Student: What are we starting from, and how does it sit on the target?

The target is an IS110 family transposase from Methanothrix sp., possibly just one domain of it: MKRQENKACGADIHKRFLMACILSRDGSKVLNRFDMTVEGVLCFASWLKDNNCKKVAVESTGNYWHLVYQVLDDEFEFILGNAFKTRRHSGAKTDKRDAEWLAELCLNNQIEPLNDSS

The starting design is a 72-residue minibinder: NEEEERLEEIYIELKAEFIERLKRGDPAATKEARRLFKEMDEVFFKYEDTNDEELLELIKRIAKELRRLFSQ

A model of the two together, with the target as the first chain:
């Protein structure tokens, strides 16, 4: 129980791909990119399991997050991020940076969810 | 454009149906549907890059086959 909250994933979802970062409390991080295909999103879910990461925050263009939500069943804690809190530094605009930022916010419980109203 | 938006919606719906069946362990959803979705993913993204009308027709044919599989 207490060990699973030591990791959080941030996923920045675009039309054709998602960029994901798993951030651990010890500061280590793992980044990966997955195509927004059925196979790609299934690989994303497997990757989370392989890294023992059960907490996931996403930010998405349109409704593409629905596919990821469908793949991440009840064993994952899924948080849909509020895009308005992304008034971060978009200047150094990279998909890796955005995913890492989401992971950091998620790990620190700093995401205002759009929530379960889906 | 309107046609692309419609195809995108159909695509998302078919993916969601496949994922639901995969989670249930539905044998009809496994091998053949995976192949069709892999093909559809490739064709759909290529259509978005090229606007090739023949790729639209291929997408529609694949979608029809997937619906047939999910109706069994």
């Amino acid at each position: 129980m207490k060990r699973q909250e030591n990791k959080a994933c941030g996923a920045d979802i675009h039309k054709r791909f998602l960029m994901a970062c798993i951030l651990s409390r010890d500061g280590s991080k793992v980044l990966n990119r997955f195509d927004m295909t059925v196979e790609g999103v299934l690989c994303f879910a497997s990757w989370l399991k392989d890294n023992n990461c059960k907490k996931v925050a996403v930010e998405s263009t349109g409704n593409y997050w629905h596919l990821v939500y469908q793949v991440l069943d009840d064993e994952f804690e899924f948080i849909l991020g509020n895009a308005f809190k992304t008034r971060r530094h978009s200047g150094a605009k990279t998909d890796k940076r955005d995913a890492e930022w989401l992971a950091e916010l998620c790990l620190n419980n700093q995401i205002e969810p759009l929530n379960d109203s889906s | 454009n309107e046609e692309e938006e419609r195809l995108e919606e159909i695509y998302i719906e078919l993916k969601a149906e496949f994922i639901e069946r995969l989670k249930r362990g539905d044998p009809a959803a496994t091998k053949e549907a995976r192949r069709l979705f892999k093909e559809m993913d490739e064709v759909f993204f290529k259509y978005e890059d090229t606007n090739d009308e023949e790729l639209l027709e291929l997408i529609k044919r694949i979608a029809k086959e997937l619906r047939r599989l999910f109706s069994q």

Tutor: It has three helices, and the predictions give it no settled place on the target. All the structures and changes in binding we discuss are computed, not measured. Substitutions are always in the binder, and I'll say when a residue is the target's.

Student: What does Ile19Lys do, in the first helix?

Tutor: With the pose unsettled, Ile19 has no dependable partner. Computed binding goes down. The variant is no easier to place, so contacts can't explain the loss, and the starting sequence remains our working design.

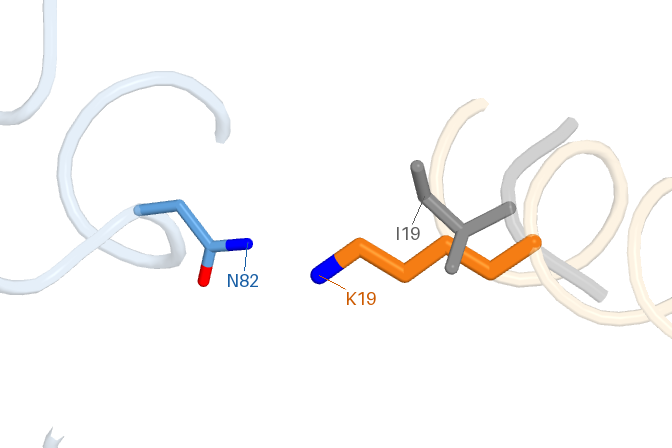
Ile19Lys near target Asn82, with the old binder laid onto the new pose; in close-ups the old side chain is gray, the new one orange and target residues blue. Dashes in these pictures mark polar contacts in a single prediction; some don't hold up in repeat predictions, and the text doesn't count them.

Student: And Asp41Gln, in the second helix?

Tutor: Asp41 has no known contacts at this stage either. The variant is predicted to bind worse and is dropped. Glutamine is longer and uncharged, but without a reliable pose I can't say whether either difference matters.

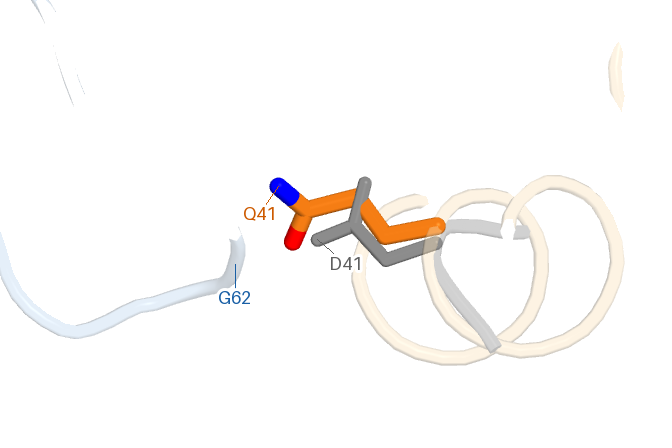
Asp41Gln near target Gly62, with the old binder overlaid on the new pose.

Student: How about Lys64Arg?

Tutor: Lys64 is in the third helix, with no established partner. Computed binding is essentially unchanged. One positive side chain replaces another, the pose stays uncertain, and we keep lysine.

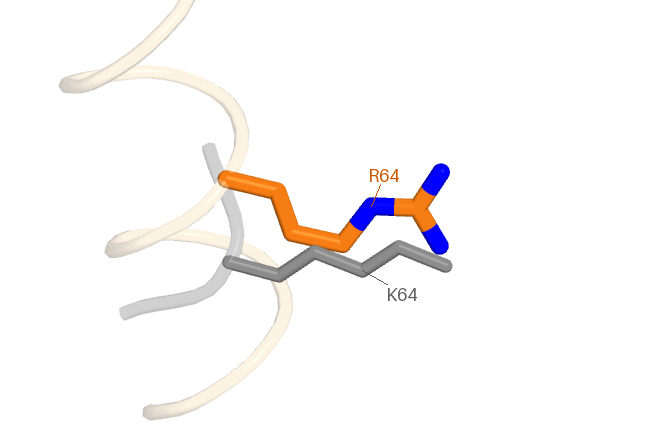
Lys64Arg, with no target residue near enough to draw.

Student: What happens with Leu22Ile + Lys23Gly + Asp41Val?

Tutor: The first two are in the first helix, and none of the three has contacts we can trust. Together they lower computed binding and are discarded. The pose is still unresolved. Glycine and beta-branched residues generally suit helices less well, which may contribute.

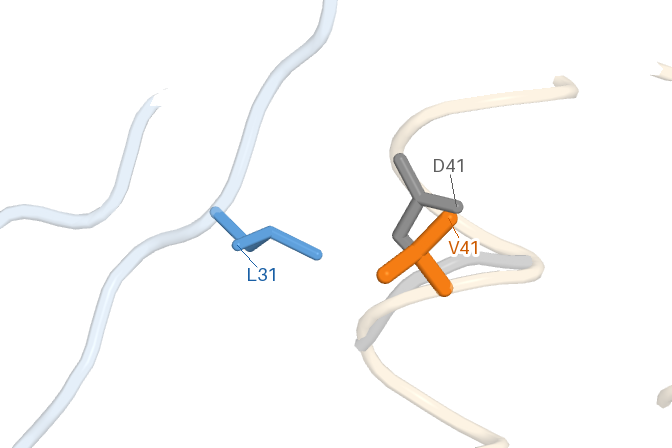
Asp41Val near target Leu31, with the old binder laid onto the new pose.

Student: And Glu8Ala + Glu20Arg + Asp41Asn?

Tutor: These replace two glutamates in the first helix and the aspartate in the second, all without defined partners. This variant is predicted to bind worse, so we leave it. It removes three negative charges and adds a positive one, but offers no dependable interface to explain the result.

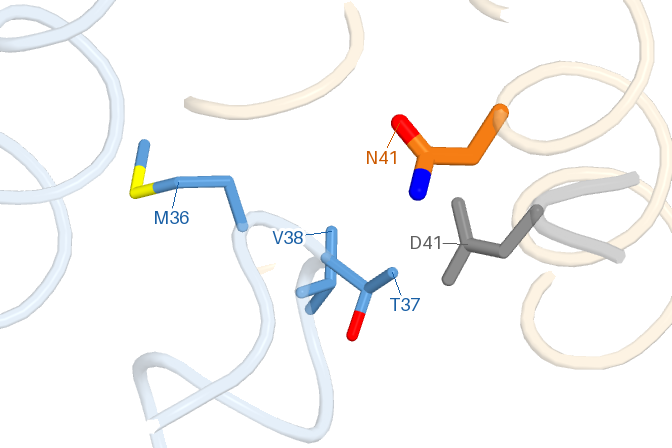
Asp41Asn beside target Met36, Thr37 and Val38.

Student: What about Glu8Arg + Arg34Trp + Asp49Phe?

Tutor: Arg34 and Asp49 lie in the second helix and, like Glu8, can't yet be assigned contacts. Computed binding drops. The charge reversal and two aromatic rings leave the placement just as unclear, and we still have the starting sequence.

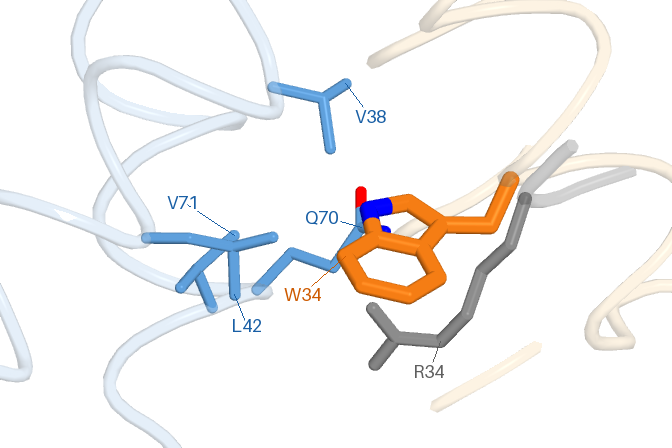
Arg34Trp near target Val38, Leu42, Gln70 and Val71, with the old binder overlaid on the new pose.

Student: What does Ala16Ile do?

Tutor: Ala16 is a small residue in the first helix, again with no known partner. Computed binding goes up, and this becomes the working design. There is now a credible pose, with Ile16 resting against His66 and Gln70 on a target helix. The larger nonpolar side chain probably supplies packing surface that alanine's methyl group cannot.

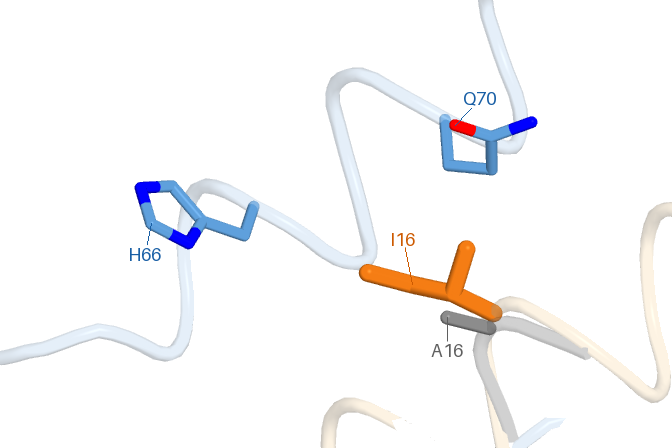
Ala16Ile with target His66 and Gln70.

Student: And Leu69Ile?

Tutor: Leu69, in the third helix, makes no lasting contact with the target. The variant is predicted to bind about as well as the working design. Isoleucine doesn't engage the target either, which may be why so similar a residue matters little. Leucine stays.

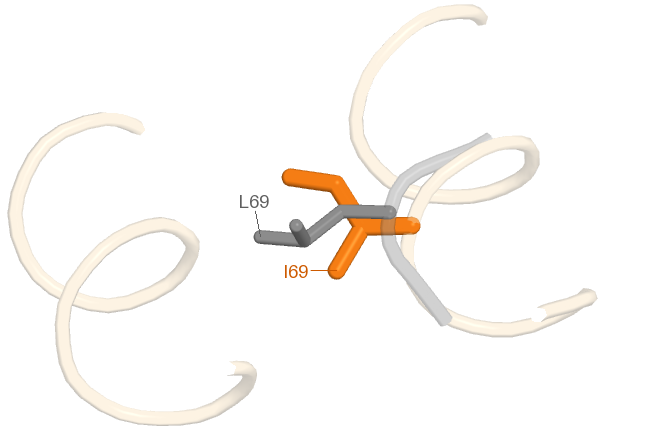
Leu69Ile, with no target residue within drawing range.

Student: How does Tyr11Met fare?

Tutor: Tyr11 is in the first helix and has no persistent target contact. Computed binding rises sharply, and Met11 is carried forward. Methionine has no steady target partner either. Elsewhere, the backbone of binder Phe45 gains a hydrogen bond to target Arg16, while binder Lys15 loses one to the backbone of target Met36. A flexible side chain might let the helices settle differently, but the contacts don't account for so large a gain.

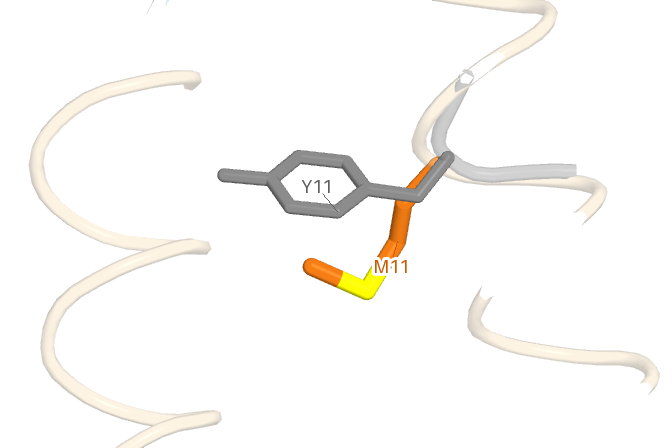
Tyr11Met, with no target residue close enough to show.

Student: What about Lys23His + Phe37Leu + Glu48Arg?

Tutor: Lys23 hydrogen-bonds to the backbone of target Gln70 and Val71 and forms a salt bridge with target Asp73. In the second helix, Phe37 lies against target Val38, and Glu48 pairs with target Lys15 and Arg16. The combination is predicted to bind worse and is set aside.

His23 touches target Val71 and Asp73 without those polar bonds, Leu37 only grazes target Val38, and Arg48 puts a positive charge beside target Lys15 and Arg16. Binder Phe45 also loses hold of target Arg16, though binder Lys15 regains its hydrogen bond. Repulsion and lost salt bridges are likely causes, but no substitution is isolated.

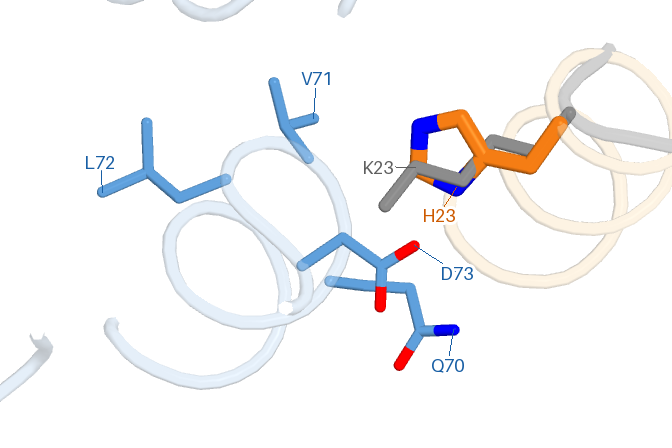
Lys23His with target Gln70, Val71, Leu72 and Asp73.

Student: And Ile19Val + Phe45Tyr + Glu48Asp?

Tutor: Ile19 nestles against target Leu42, Gln70 and Val71. Phe45 leans on target Arg16 and bonds to it through its own backbone, and Glu48 has its two salt bridges. This variant is predicted to bind better, and all three substitutions join the working design.

Val19 keeps target Gln70 and Val71 but gives up Leu42. Tyr45 does what phenylalanine did. Asp48 retains both salt bridges and now packs against target Arg16 instead of Lys15, while binder Phe44 comes to rest on target Lys15. Shorter side chains may allow a closer fit with the charge pairing intact, though the credit belongs to the set.

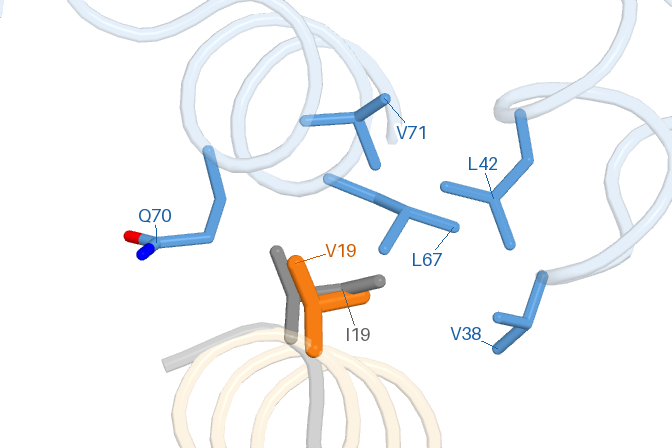
Ile19Val with target Val38, Leu42, Leu67, Gln70 and Val71.

Student: What comes of Glu8Val + Ile12Met + Phe44Tyr?

Tutor: Glu8 makes a salt bridge with target Lys15 and a hydrogen bond to target Tyr64. Ile12 sits against target Asn63 and Tyr64, and Phe44 against target Lys15. Computed binding falls, so none is kept. Val8 merely brushes target Tyr64, Met12 shifts to target Tyr64 and Leu67, and Tyr44 keeps the old contact. Losing the glutamate's polar bonds is a plausible cause, although the other two could contribute.

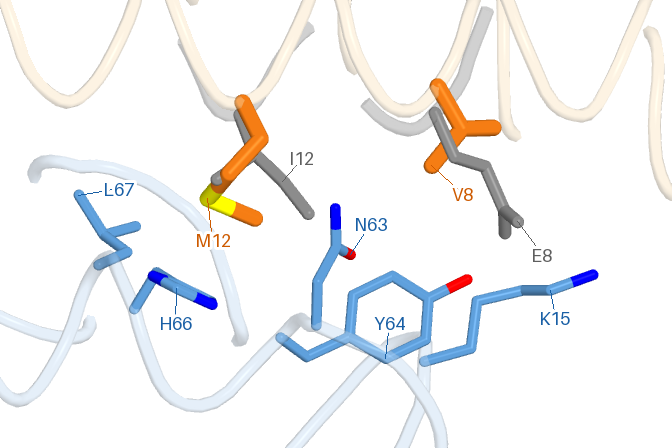
Ile12Met and Glu8Val with target Lys15, Asn63, Tyr64, His66 and Leu67.

Student: What does Asp41Glu do?

Tutor: In the working design, Asp41 packs against target Thr37. Computed binding goes down steeply, and aspartate stays. Glu41 keeps that contact and even adds a hydrogen bond to the backbone of target Val38, so the contacts don't explain the drop. With charge unchanged, the extra length may be hard to accommodate. Every variant replacing Asp41 has been predicted to bind worse, though the earlier ones lacked a settled pose and two carried other substitutions.

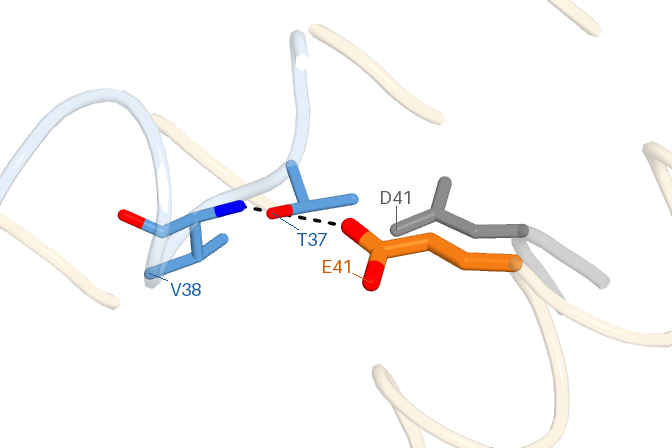
Asp41Glu with target Thr37 and Val38.

Student: And Lys15Trp, at the binder's own Lys15?

Tutor: That lysine hydrogen-bonds to the backbone of target Met36 and lies along target Val38 and Leu67. The variant is predicted to bind far worse and is dropped. Tryptophan keeps the packing and adds target Tyr64, but the hydrogen bond disappears, and binder Ile16 loses target His66. The Tyr11Met variant did well without that hydrogen bond, so I suspect the bulky ring, which may disturb the seating of the first helix.

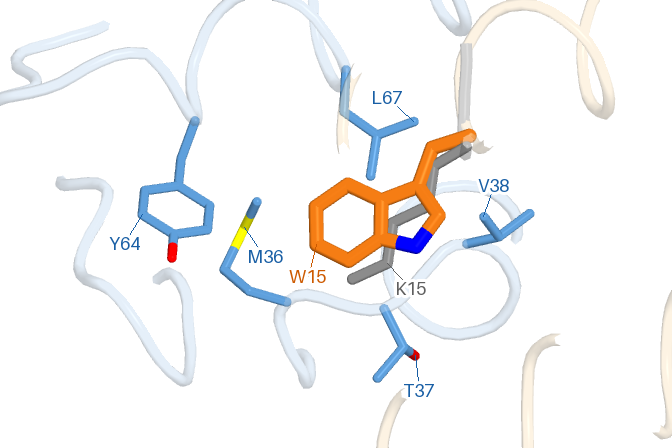
Lys15Trp with target Met36, Thr37, Val38, Tyr64 and Leu67.

Student: How about Asp26Ile?

Tutor: Asp26 is in the loop after the first helix, with no regular target partner. Computed binding holds level. Isoleucine finds no partner either, so its nonpolar surface probably adds nothing to the interface. We keep aspartate.

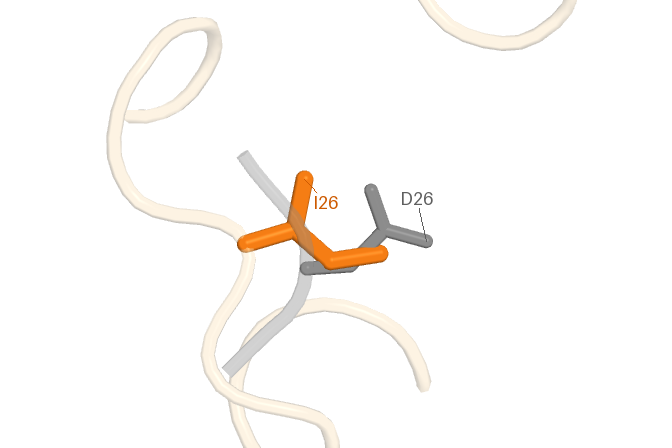
Asp26Ile, with no target residue near enough to appear.

Student: And Glu20Arg + Asp26Ile + Lys46Glu?

Tutor: Glu20 just skims target Gln70, while Asp26 and the second helix's Lys46 have no stable target contacts. Predicted binding is much the same, and the working design stands. Arg20 packs against and hydrogen-bonds to target Gln70, and Ile26 and Glu46 remain unengaged. Binder Lys23 gains contact with target Val71, but binder Asp41 loses target Thr37. These changes may cancel, or each may be worth little.

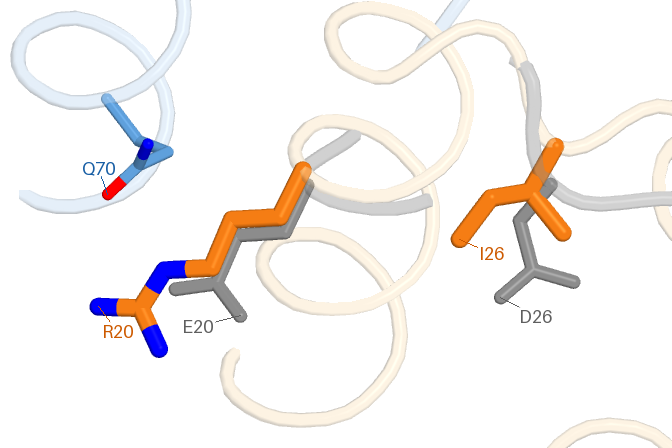
Glu20Arg and Asp26Ile, with target Gln70.

Student: What happens with Glu4Lys + Glu8Pro + Asp48Met?

Tutor: All three acidic residues form salt bridges with target Lys15. Glu8, one turn from Glu4 in the first helix, also bonds to target Tyr64, and Asp48 also pairs with target Arg16. Computed binding plunges, and the variant is discarded. Lys4 and Pro8 make no steady contact, Met48 hardly reaches target Lys15, and binder Phe44 loses that lysine too. Stripping the acidic partners from a positive patch probably explains much of it, and proline may also distort the helix.

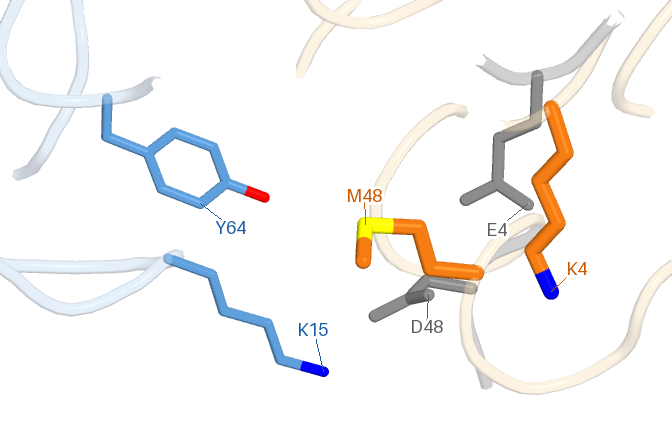
Asp48Met and Glu4Lys near target Lys15 and Tyr64, with the old binder laid onto the new pose.

Student: Which design comes out best overall?

Tutor: The one carrying Tyr11Met + Ala16Ile + Ile19Val + Phe45Tyr + Glu48Asp. It is predicted to bind far better than the start, with a confidently modelled interface formed by its first two helices.

Its sequence is: NEEEERLEEIMIELKIEFVERLKRGDPAATKEARRLFKEMDEVFYKYDDTNDEELLELIKRIAKELRRLFSQ

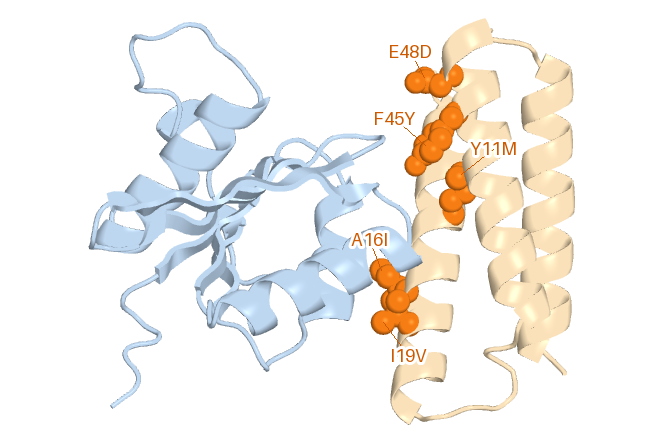
The whole final complex, with the target pale blue, the binder pale orange and side chains that differ from the start as orange spheres.

Student: So what does this target want from a binder?

Tutor: The predictions favor acidic side chains around target Lys15 and Arg16. Binder Glu4, Glu8 and Asp48 pair with the lysine, and Asp48 and Asp49 with the arginine, while the aromatic Phe44 and Tyr45 pack alongside. Positive binder residues fit elsewhere: Lys23 meets target Asp73, and Arg34 meets target Glu39.

They also favor medium-sized nonpolar residues, binder Ile12, Ile16 and Val19, along the target helix from Asn63 to Val71. Near target Met36, Thr37 and Val38, the binder is best served by a slender Lys15 and a short Asp41, with Phe18 adding packing. Methionine is strongly preferred to tyrosine at binder position 11, despite having no steady target contact.

The predictions argue against tryptophan at binder position 15, glutamate at 41, and combinations that remove the acids facing target Lys15 and Arg16 or put positive charge there. The substitutions at binder positions 26, 64 and 69 offer no computed gain, and an extra contact does not by itself mean better predicted binding.